Designing a nanobody against a YCII-related protein

A methionine projects from a helix of the target, a YCII-related domain-containing protein from Bacteroidota, and several side chains of the starting nanobody gather around it. The nanobody's CDR3 loop reaches past this helix toward neighboring strands.

Target sequence: MKAVVFYEHADAPMEKFMEVFPKHEIFEADFIKSGKVLGSGAFSNPGEGVMAIFVNKEAAEEFVKGDPFVLAGLVAKVTVREWDDELM

Starting nanobody: EVQLVESGGGVVQPGGSLRLSCAASGFTISPMPMYWYRQAAGIERELIASIFDDGSTRYVDSVKGRFTISRDNSENTMYLQMNSLRAEDTGLYYCAAVNKRRNLFSSSSVYWGQGTLVTVSS

Predicted starting complex, target first:
């Protein structure tokens, strides 16, 4: 069963996001290469957050636990939900 | 067609100077905060200088007083003046521009250059 992760921004200076951004890109790339991430993207409007789709809940939880944005306190809220995808 | 292209890297002696350029094409830099990063061998990419849309600047301690970030919106180009160069400054230098109208968690909110190599050696 796939899992979906939602992030909501913390109220933090842009500078702090930009300090962490390269670390996050490397971390996400490793998950993409391993095949653990099926989709990832930001919602279109500022402040709407991001979501990502993982092969299972274990992969989603591993990602959240290690995500440099989460570790740096840049994510105010994380929601993890299992998703019974019916198009695949 | 959206590009940032760094130039001006090279080999210099300790105490020397270089001026890096970051030329944008396919978009206008004017409203965007812009940044310089460097990446030394075996070290992760490090933010070293920032220039914000109001013209204010910020530097990490290791380059403060030696490096100056600036930009020329009419030339659509950002610069990094690097003075008093040290061996520790050796690395790839990348520029970045941020579209503040997009989500900062998204890789699509940041335009990256490909890097220009700076080598400081005697």
């Amino acid at each position: 069963m796939k899992a979906v992760v939602f992030y909501e921004h913390a109220d933090a200076p842009m500078e702090k996001f930009m300090e962490v951004f390269p670390k996050h890109e490397i971390f996400e790339a490793d998950f993409i290469k391993s095949g653990k991430v099926l989709g990832s993207g930001a919602f279109s409007n500022p402040g709407e957050g991001v979501m990502a789709i993982f092969v299972n809940k274990e992969a989603a939880e591993e990602f959240v636990k290690g995500d440099p944005f989460v570790l740096a306190g840049l994510v105010a809220k994380v929601t993890v939900r299992e998703w019974d995808d019916e198009l695949m | 067609e959206v590009q940032l292209v760094e130039s001006g890297g090279g080999v210099v002696q300790p105490g020397g100077s270089l001026r890096l350029s970051c030329a944008a094409s396919g978009f206008t830099i004017s409203p965007m905060p812009m940044y310089w990063y460097r990446q030394a061998a075996g070290i992760e990419r490090e933010l070293i200088a920032s220039i914000f849309d109001d013209g204010s600047t910020r530097y990490v301690d290791s380059v403060k007083g030696r490096f100056t970030i600036s930009r020329d919106n009419s030339e659509n180009t950002m610069y990094l003046q690097m003075n008093s160069l040290r061996a520790e400054d050796t690395g790839l230098y990348y520029c970045a521009a941020v579209n503040k109208r997009r989500n900062l968690f998204s890789s699509s909110s940041v335009y990256w250059g490909q890097g220009t190599l700076v080598t400081v050696s005697s």

All structures and binding changes here are computed predictions, not experimental observations. Numbering runs sequentially along each chain, without an antibody scheme. Each trial makes substitutions in the baseline, the best binder so far.

1. Phe105 to Leu changes a CDR3 residue lying against target Tyr7, His9, Phe17, Val50 and Val75. The binder is predicted to hold on about as tightly as the baseline, which stays. Leucine keeps those partners and adds target Phe69, suggesting that an aromatic ring is dispensable here.

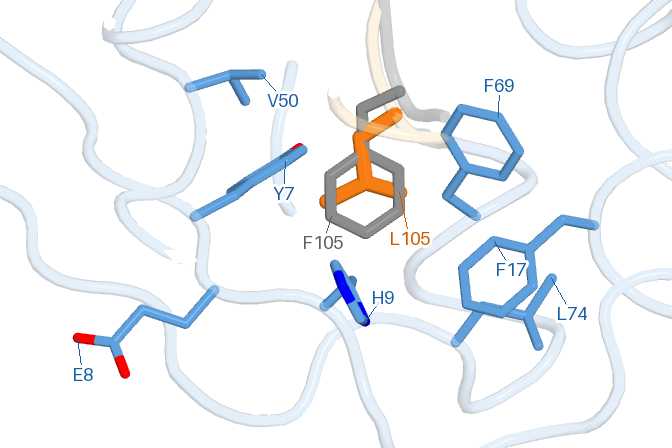
Phe105 to Leu, with the old side chain gray, the new one orange, and target residues including Tyr7, Phe17 and Val50 blue. The close-ups each come from a single predicted structure, whose polar contacts are dashed; the text follows the consensus of the predictions, so the two can differ.

2. Lys100 to Ser and Asn103 to Ile come together. The lysine touches target Met14, while the asparagine meets Ala42 and hydrogen-bonds to His9 and the Gly49 backbone. The prediction is no change from the baseline. Both replacements only graze the target, but a new backbone hydrogen bond from binder Phe105 to target His24 may compensate.

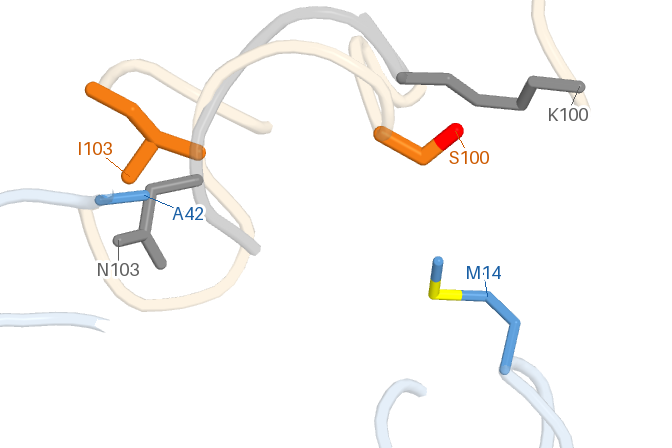
Lys100 to Ser and Asn103 to Ile near target Met14 and Ala42, with the old binder overlaid on the new pose.

3. Tyr35 to His alters a CDR1 contact with target Met18, and Asn103 to Tyr replaces the hydrogen-bonding asparagine. Together they likely leave modelled complex formation unaffected. Histidine still meets Met18 and tyrosine rests against target His9, so the asparagine's hydrogen bonds again look replaceable.

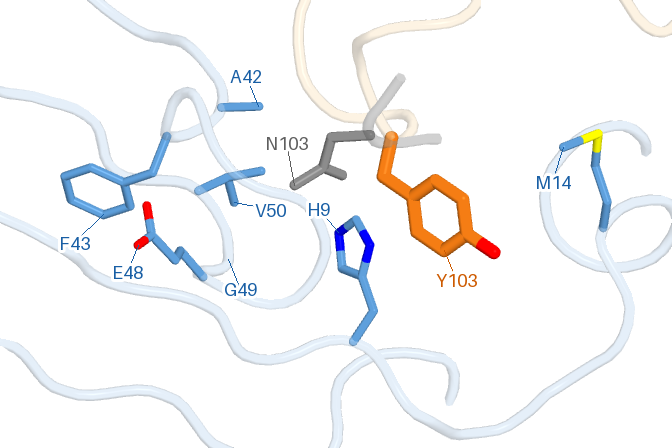
Asn103 to Tyr near target His9, Ala42 and Gly49.

4. Leu104 to Ile moves the branch point of a side chain touching target Met14 and Phe17. The predicted grip is about as tight as the baseline's. Isoleucine keeps only Phe17, suggesting that this Met14 contact contributes little.

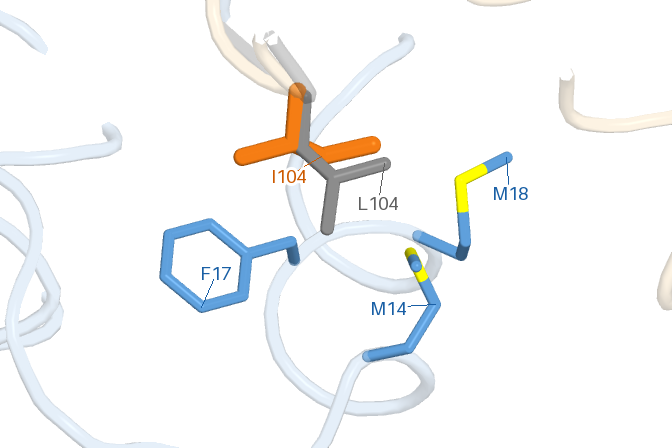
Leu104 to Ile beside target Met14, Phe17 and Met18.

5. Arg58 to Lys changes CDR2's salt bridge to target Glu15, while Val110 to Phe enlarges a CDR3 residue against Met18 and Phe21. Computed binding regresses from the baseline. Both positions keep their partners, and the salt bridge survives, so their contacts do not explain the loss.

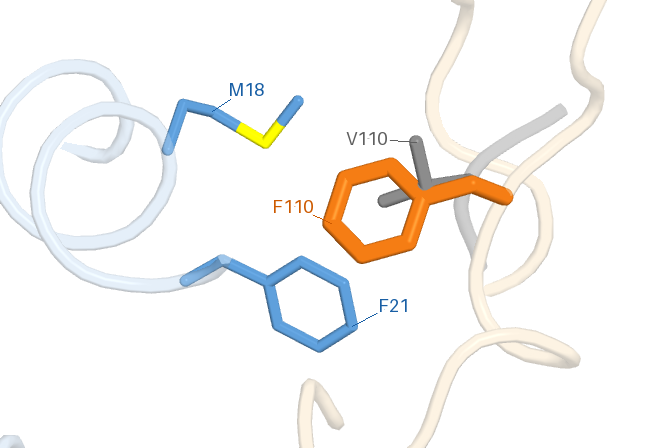
Val110 to Phe beside target Met18 and Phe21.

6. Phe105 to Leu returns to the patch around target Tyr7, now with Ser109 to Val, at a position that grazes target Phe21. The pair is predicted to disfavor complex formation. Leucine retains only Tyr7 and Val50, and valine finds no lasting partner. Since leucine alone is neutral, the valine or the combination is probably responsible.

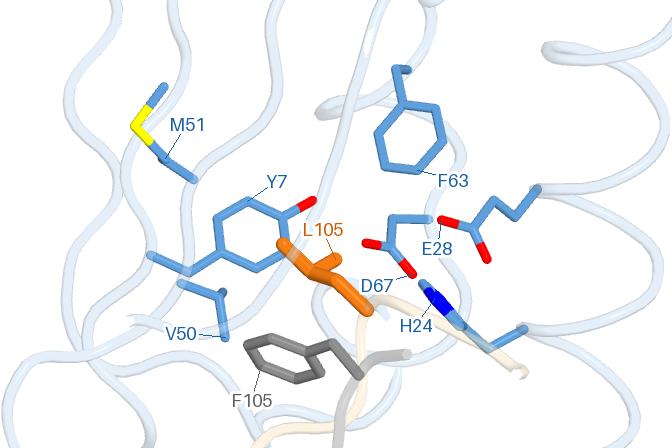
Phe105 to Leu near target Tyr7, His24 and Val50, with the old binder overlaid on the new pose.

7. Ser50 to Gly removes a CDR2 hydroxyl bonded to target Glu15, and Val110 to Pro replaces a contact with Met18 and Phe21. The binder is expected to hold on more loosely than the baseline. It cannot be placed reliably, so its contacts are unknown, though either substitution could disturb the backbone.

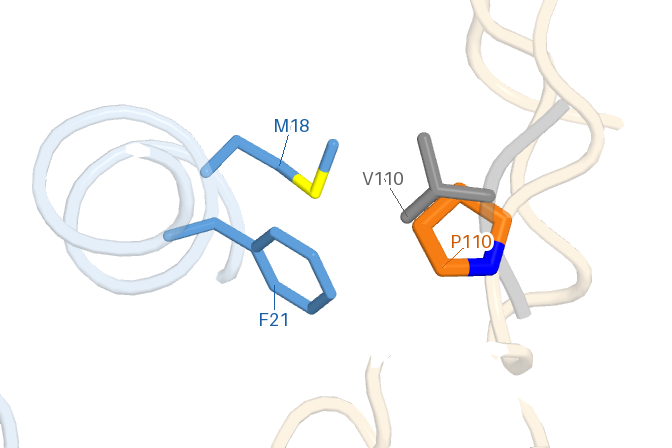
Val110 to Pro with target Met18 and Phe21.

8. Phe105 to Trp enlarges the ring against target Tyr7 and its neighbors, and Ser106 to Tyr replaces a residue skimming Phe21 and Ala42. Predicted binding is unchanged from the baseline. Tryptophan keeps Tyr7 and Val50 and bonds through its backbone to target His24, while tyrosine reaches Ser40 and Gly41. Lost contacts, including those with target His9 and Met14, may offset these gains.

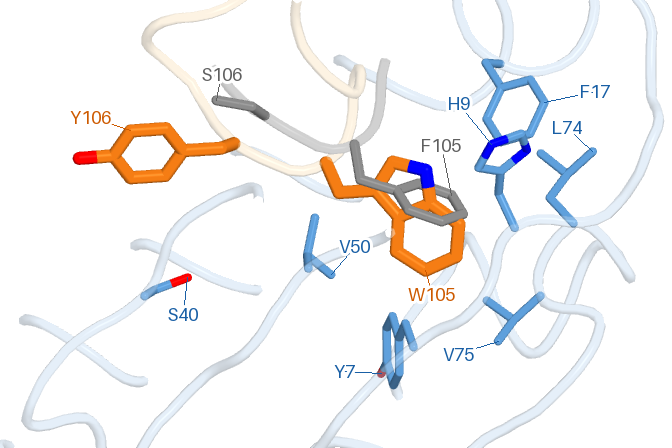
Phe105 to Trp and Ser106 to Tyr near target Tyr7, Ser40 and Val50.

9. Tyr35 to Ala removes the CDR1 ring resting on target Met18. This likely favors complex formation in the model, and the variant becomes the baseline. Alanine hardly reaches Met18, but binder Phe52 now meets target Met14 and Met18, and binder Trp112 meets Phe21. Removing a polar group beside the methionines may let this nonpolar surface fit better.

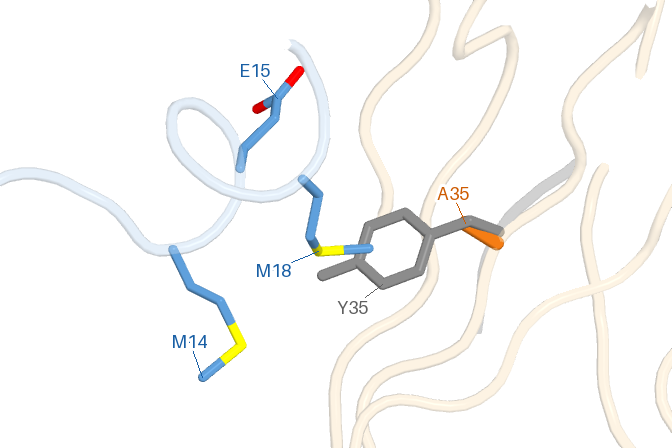
Tyr35 to Ala beside target Met14, Glu15 and Met18.

10. Ser107 to Arg lengthens a CDR3 residue that brushes target Phe21 and Glu28. The modelled binder holds on about as tightly as the baseline. Arginine forms a salt bridge with Glu28, but the cost of desolvating and ordering it may cancel the benefit.

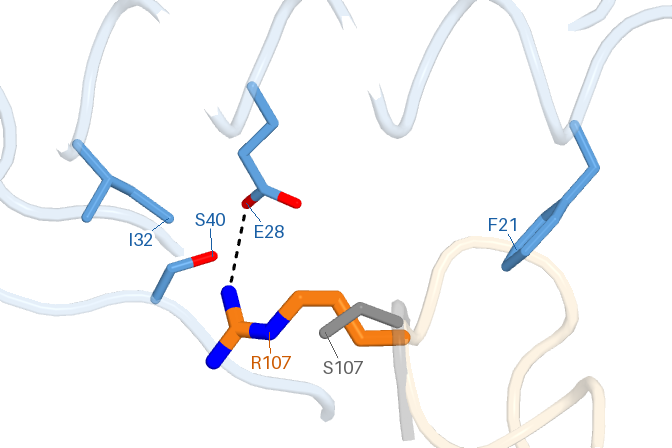
Ser107 to Arg near target Phe21, Glu28 and Ile32.

11. Ala35 to Phe puts a ring where alanine scarcely meets target Met18. The prediction shows no change from the baseline, so alanine stays. Phenylalanine contacts target Met14 and Met18. Bulk is evidently tolerated, which suggests that the drawback of tyrosine and histidine here is polarity.

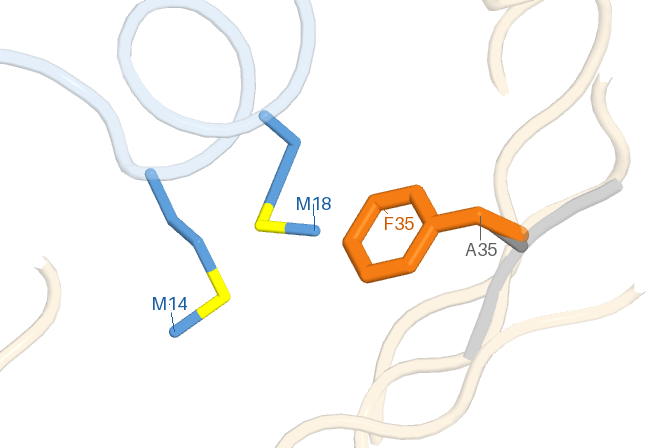
Ala35 to Phe beside target Met14 and Met18.

12. Arg102 to Ile replaces a CDR3 residue with no lasting partner, and Asn103 to Ser shortens one touching target Ala42, Gly49 and Val50. Computed binding improves on the baseline, and both substitutions are carried forward. The pose shifts: isoleucine settles among target His9, Met14, Phe17, Phe21 and Phe69, serine meets Gly41 and Val50, and binder Arg101 bonds to a target loop's backbone. Binder Phe105 leaves Tyr7, which binder Leu104 now contacts. Burying isoleucine plausibly supports this rearrangement, but neither substitution is tested alone.

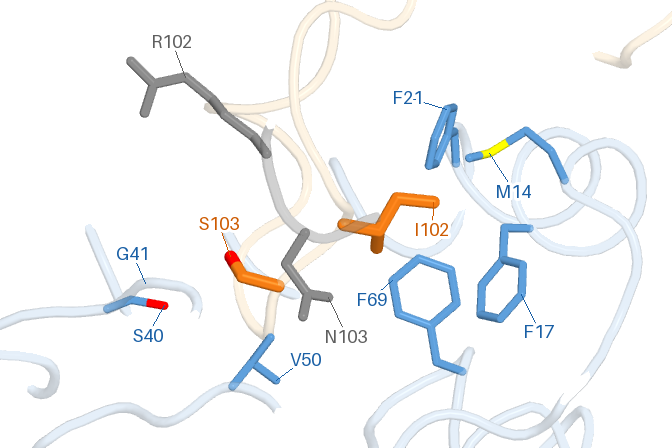
Arg102 to Ile and Asn103 to Ser near target Phe17, Phe21 and Val50, with the old binder overlaid on the new pose.

13. Ile102 to Tyr changes the residue in that aromatic cluster. It comes with Leu104 to Gly, which removes a side chain touching target Val5, Tyr7, Val50, Met51, Ala52 and Phe63. The pair is predicted to disfavor complex formation. The pose shifts, leaving tyrosine on target Ala42 and glycine with only glancing contacts. Losing both sets of nonpolar contacts is the likely cost.

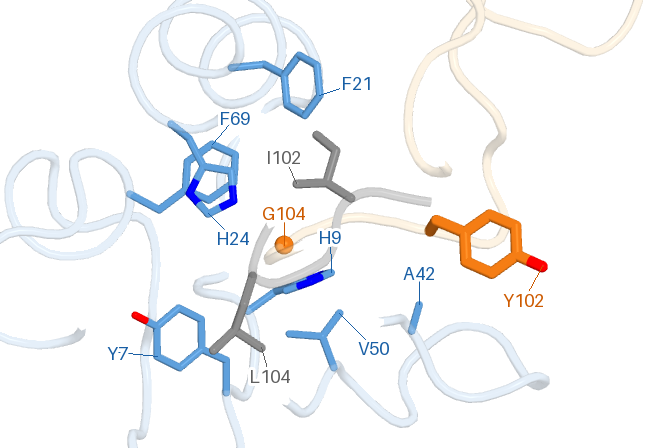
Ile102 to Tyr and Leu104 to Gly near target Tyr7, Ala42 and Val50.

14. Ile102 to Tyr and Leu104 to Phe put rings at the same positions, which face mainly the target's helix and strands respectively. The predicted hold is looser than the baseline's. Tyrosine keeps target His9, Met14 and Phe17 but loses Phe21 and Phe69. Phenylalanine trades Val5, Met51, Ala52 and Phe63 for His9, Phe17 and Phe69, suggesting that the rings fit less well than the branched pair.

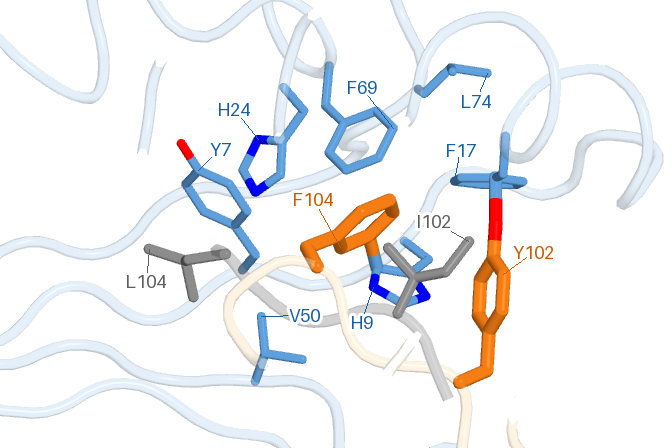
Ile102 to Tyr and Leu104 to Phe near target Tyr7, His9 and Phe17.

15. Val98 to Leu adds a carbon at the base of CDR3, against target Met18 and Phe21. The result is a large predicted regression from the baseline. Leucine keeps both partners and adds target Met14, but binder Pro33 loses Met14 and binder Phe52 loses Glu15. The longer side chain may wedge its neighbors away from the helix.

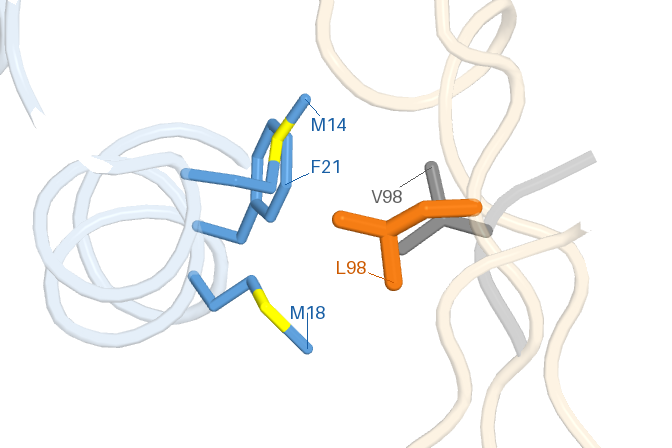
Val98 to Leu beside target Met14, Met18 and Phe21.

16. Lys100 to Leu changes a residue that now has no persistent target contact. In the model, it likely disfavors complex formation. Leucine only brushes target Met14, while binder Arg101 loses its bond to Asn45 and binder Ser106 its packing against His24. An indirect disturbance of CDR3 is plausible.

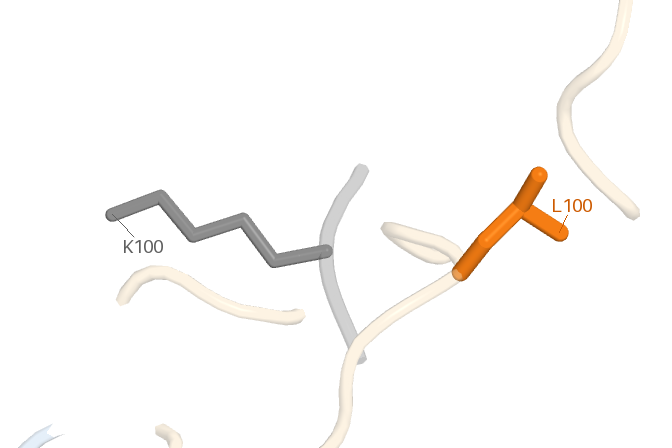
Lys100 to Leu, with the old binder overlaid on the new pose and no target residue near enough to draw.

17. Arg101 to Lys replaces the hydrogen-bond donor to the backbone of target Phe43, Ser44 and Asn45, and Ile102 to Asn makes the aromatic cluster's partner polar. The binder is expected to hold on more loosely than the baseline. The pose shifts, and both new residues merely skim the target around Pro46. Lost hydrogen bonds and lost hydrophobic burial could each contribute.

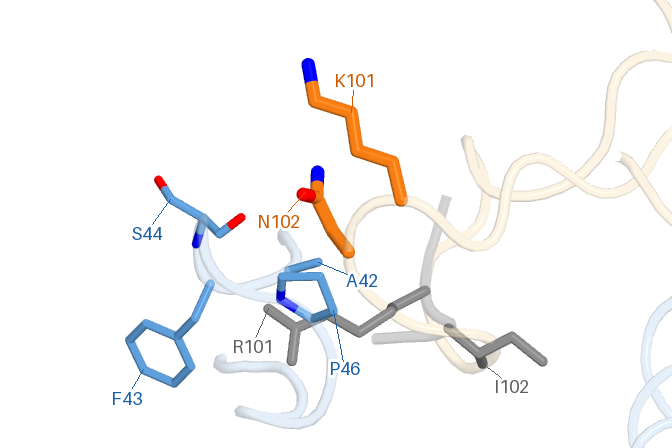
Arg101 to Lys and Ile102 to Asn near target Phe43, Ser44 and Pro46, with the old binder overlaid on the new pose.

18. Ser103 to Ala alters a contact with target Gly41 and Val50, while Ser106 to Asp replaces a residue hydrogen-bonded to His24 and Glu28. Computed binding falls far below the baseline. Alanine keeps only Gly41, aspartate loses the hydrogen bonds, and binder Ser107 also releases Glu28. Repulsion between aspartate and Glu28 is a likely cause, although the alanine may contribute.

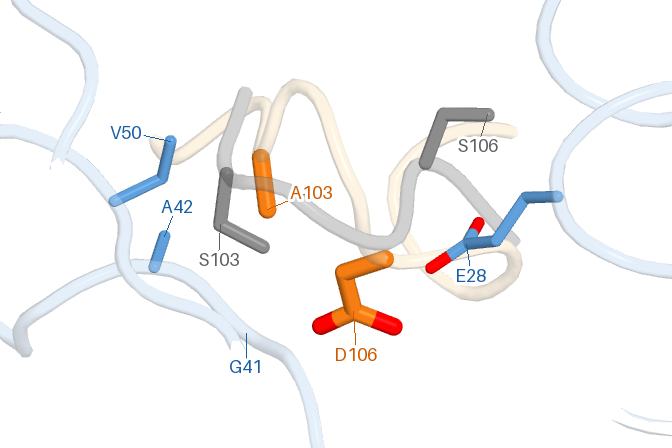
Ser103 to Ala and Ser106 to Asp near target Glu28, Gly41 and Val50, with the old binder overlaid on the new pose.

The best design comes from trial 12 and carries Tyr35 to Ala, Arg102 to Ile and Asn103 to Ser. It is predicted to bind far better than the start, with moderate confidence in the modelled interface.

Final nanobody: EVQLVESGGGVVQPGGSLRLSCAASGFTISPMPMAWYRQAAGIERELIASIFDDGSTRYVDSVKGRFTISRDNSENTMYLQMNSLRAEDTGLYYCAAVNKRISLFSSSSVYWGQGTLVTVSS

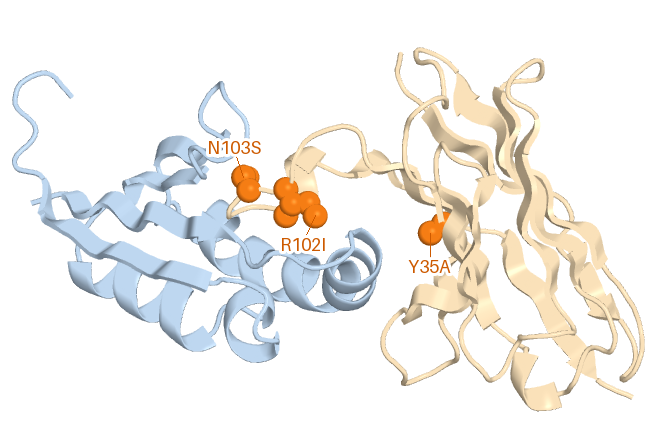
The final complex, with the target pale blue, the binder pale orange and the substituted side chains as orange spheres.

The predictions favor a close nonpolar fit around target Met14, Met18 and Phe21, supplied by binder Pro33, Phe52, Val98 and Val110, with alanine or phenylalanine at position 35. In CDR3 they favor branched hydrophobic residues, Ile102 in the aromatic cluster and Leu104 against the strands, with Ser103 between them and Phe105 against target Phe31, Ile32 and Phe54. Polar contacts complete the interface: binder Arg58 pairs with target Glu15, binder Tyr37 and Arg101 bond to target backbone, and binder Ser106 and Ser107 bond to target Glu28.

The predictions argue against leucine at binder positions 98 and 100. On the less certain evidence of paired substitutions, they also discourage rings or polar groups at 102, glycine or a ring at 104, and a negative charge facing target Glu28.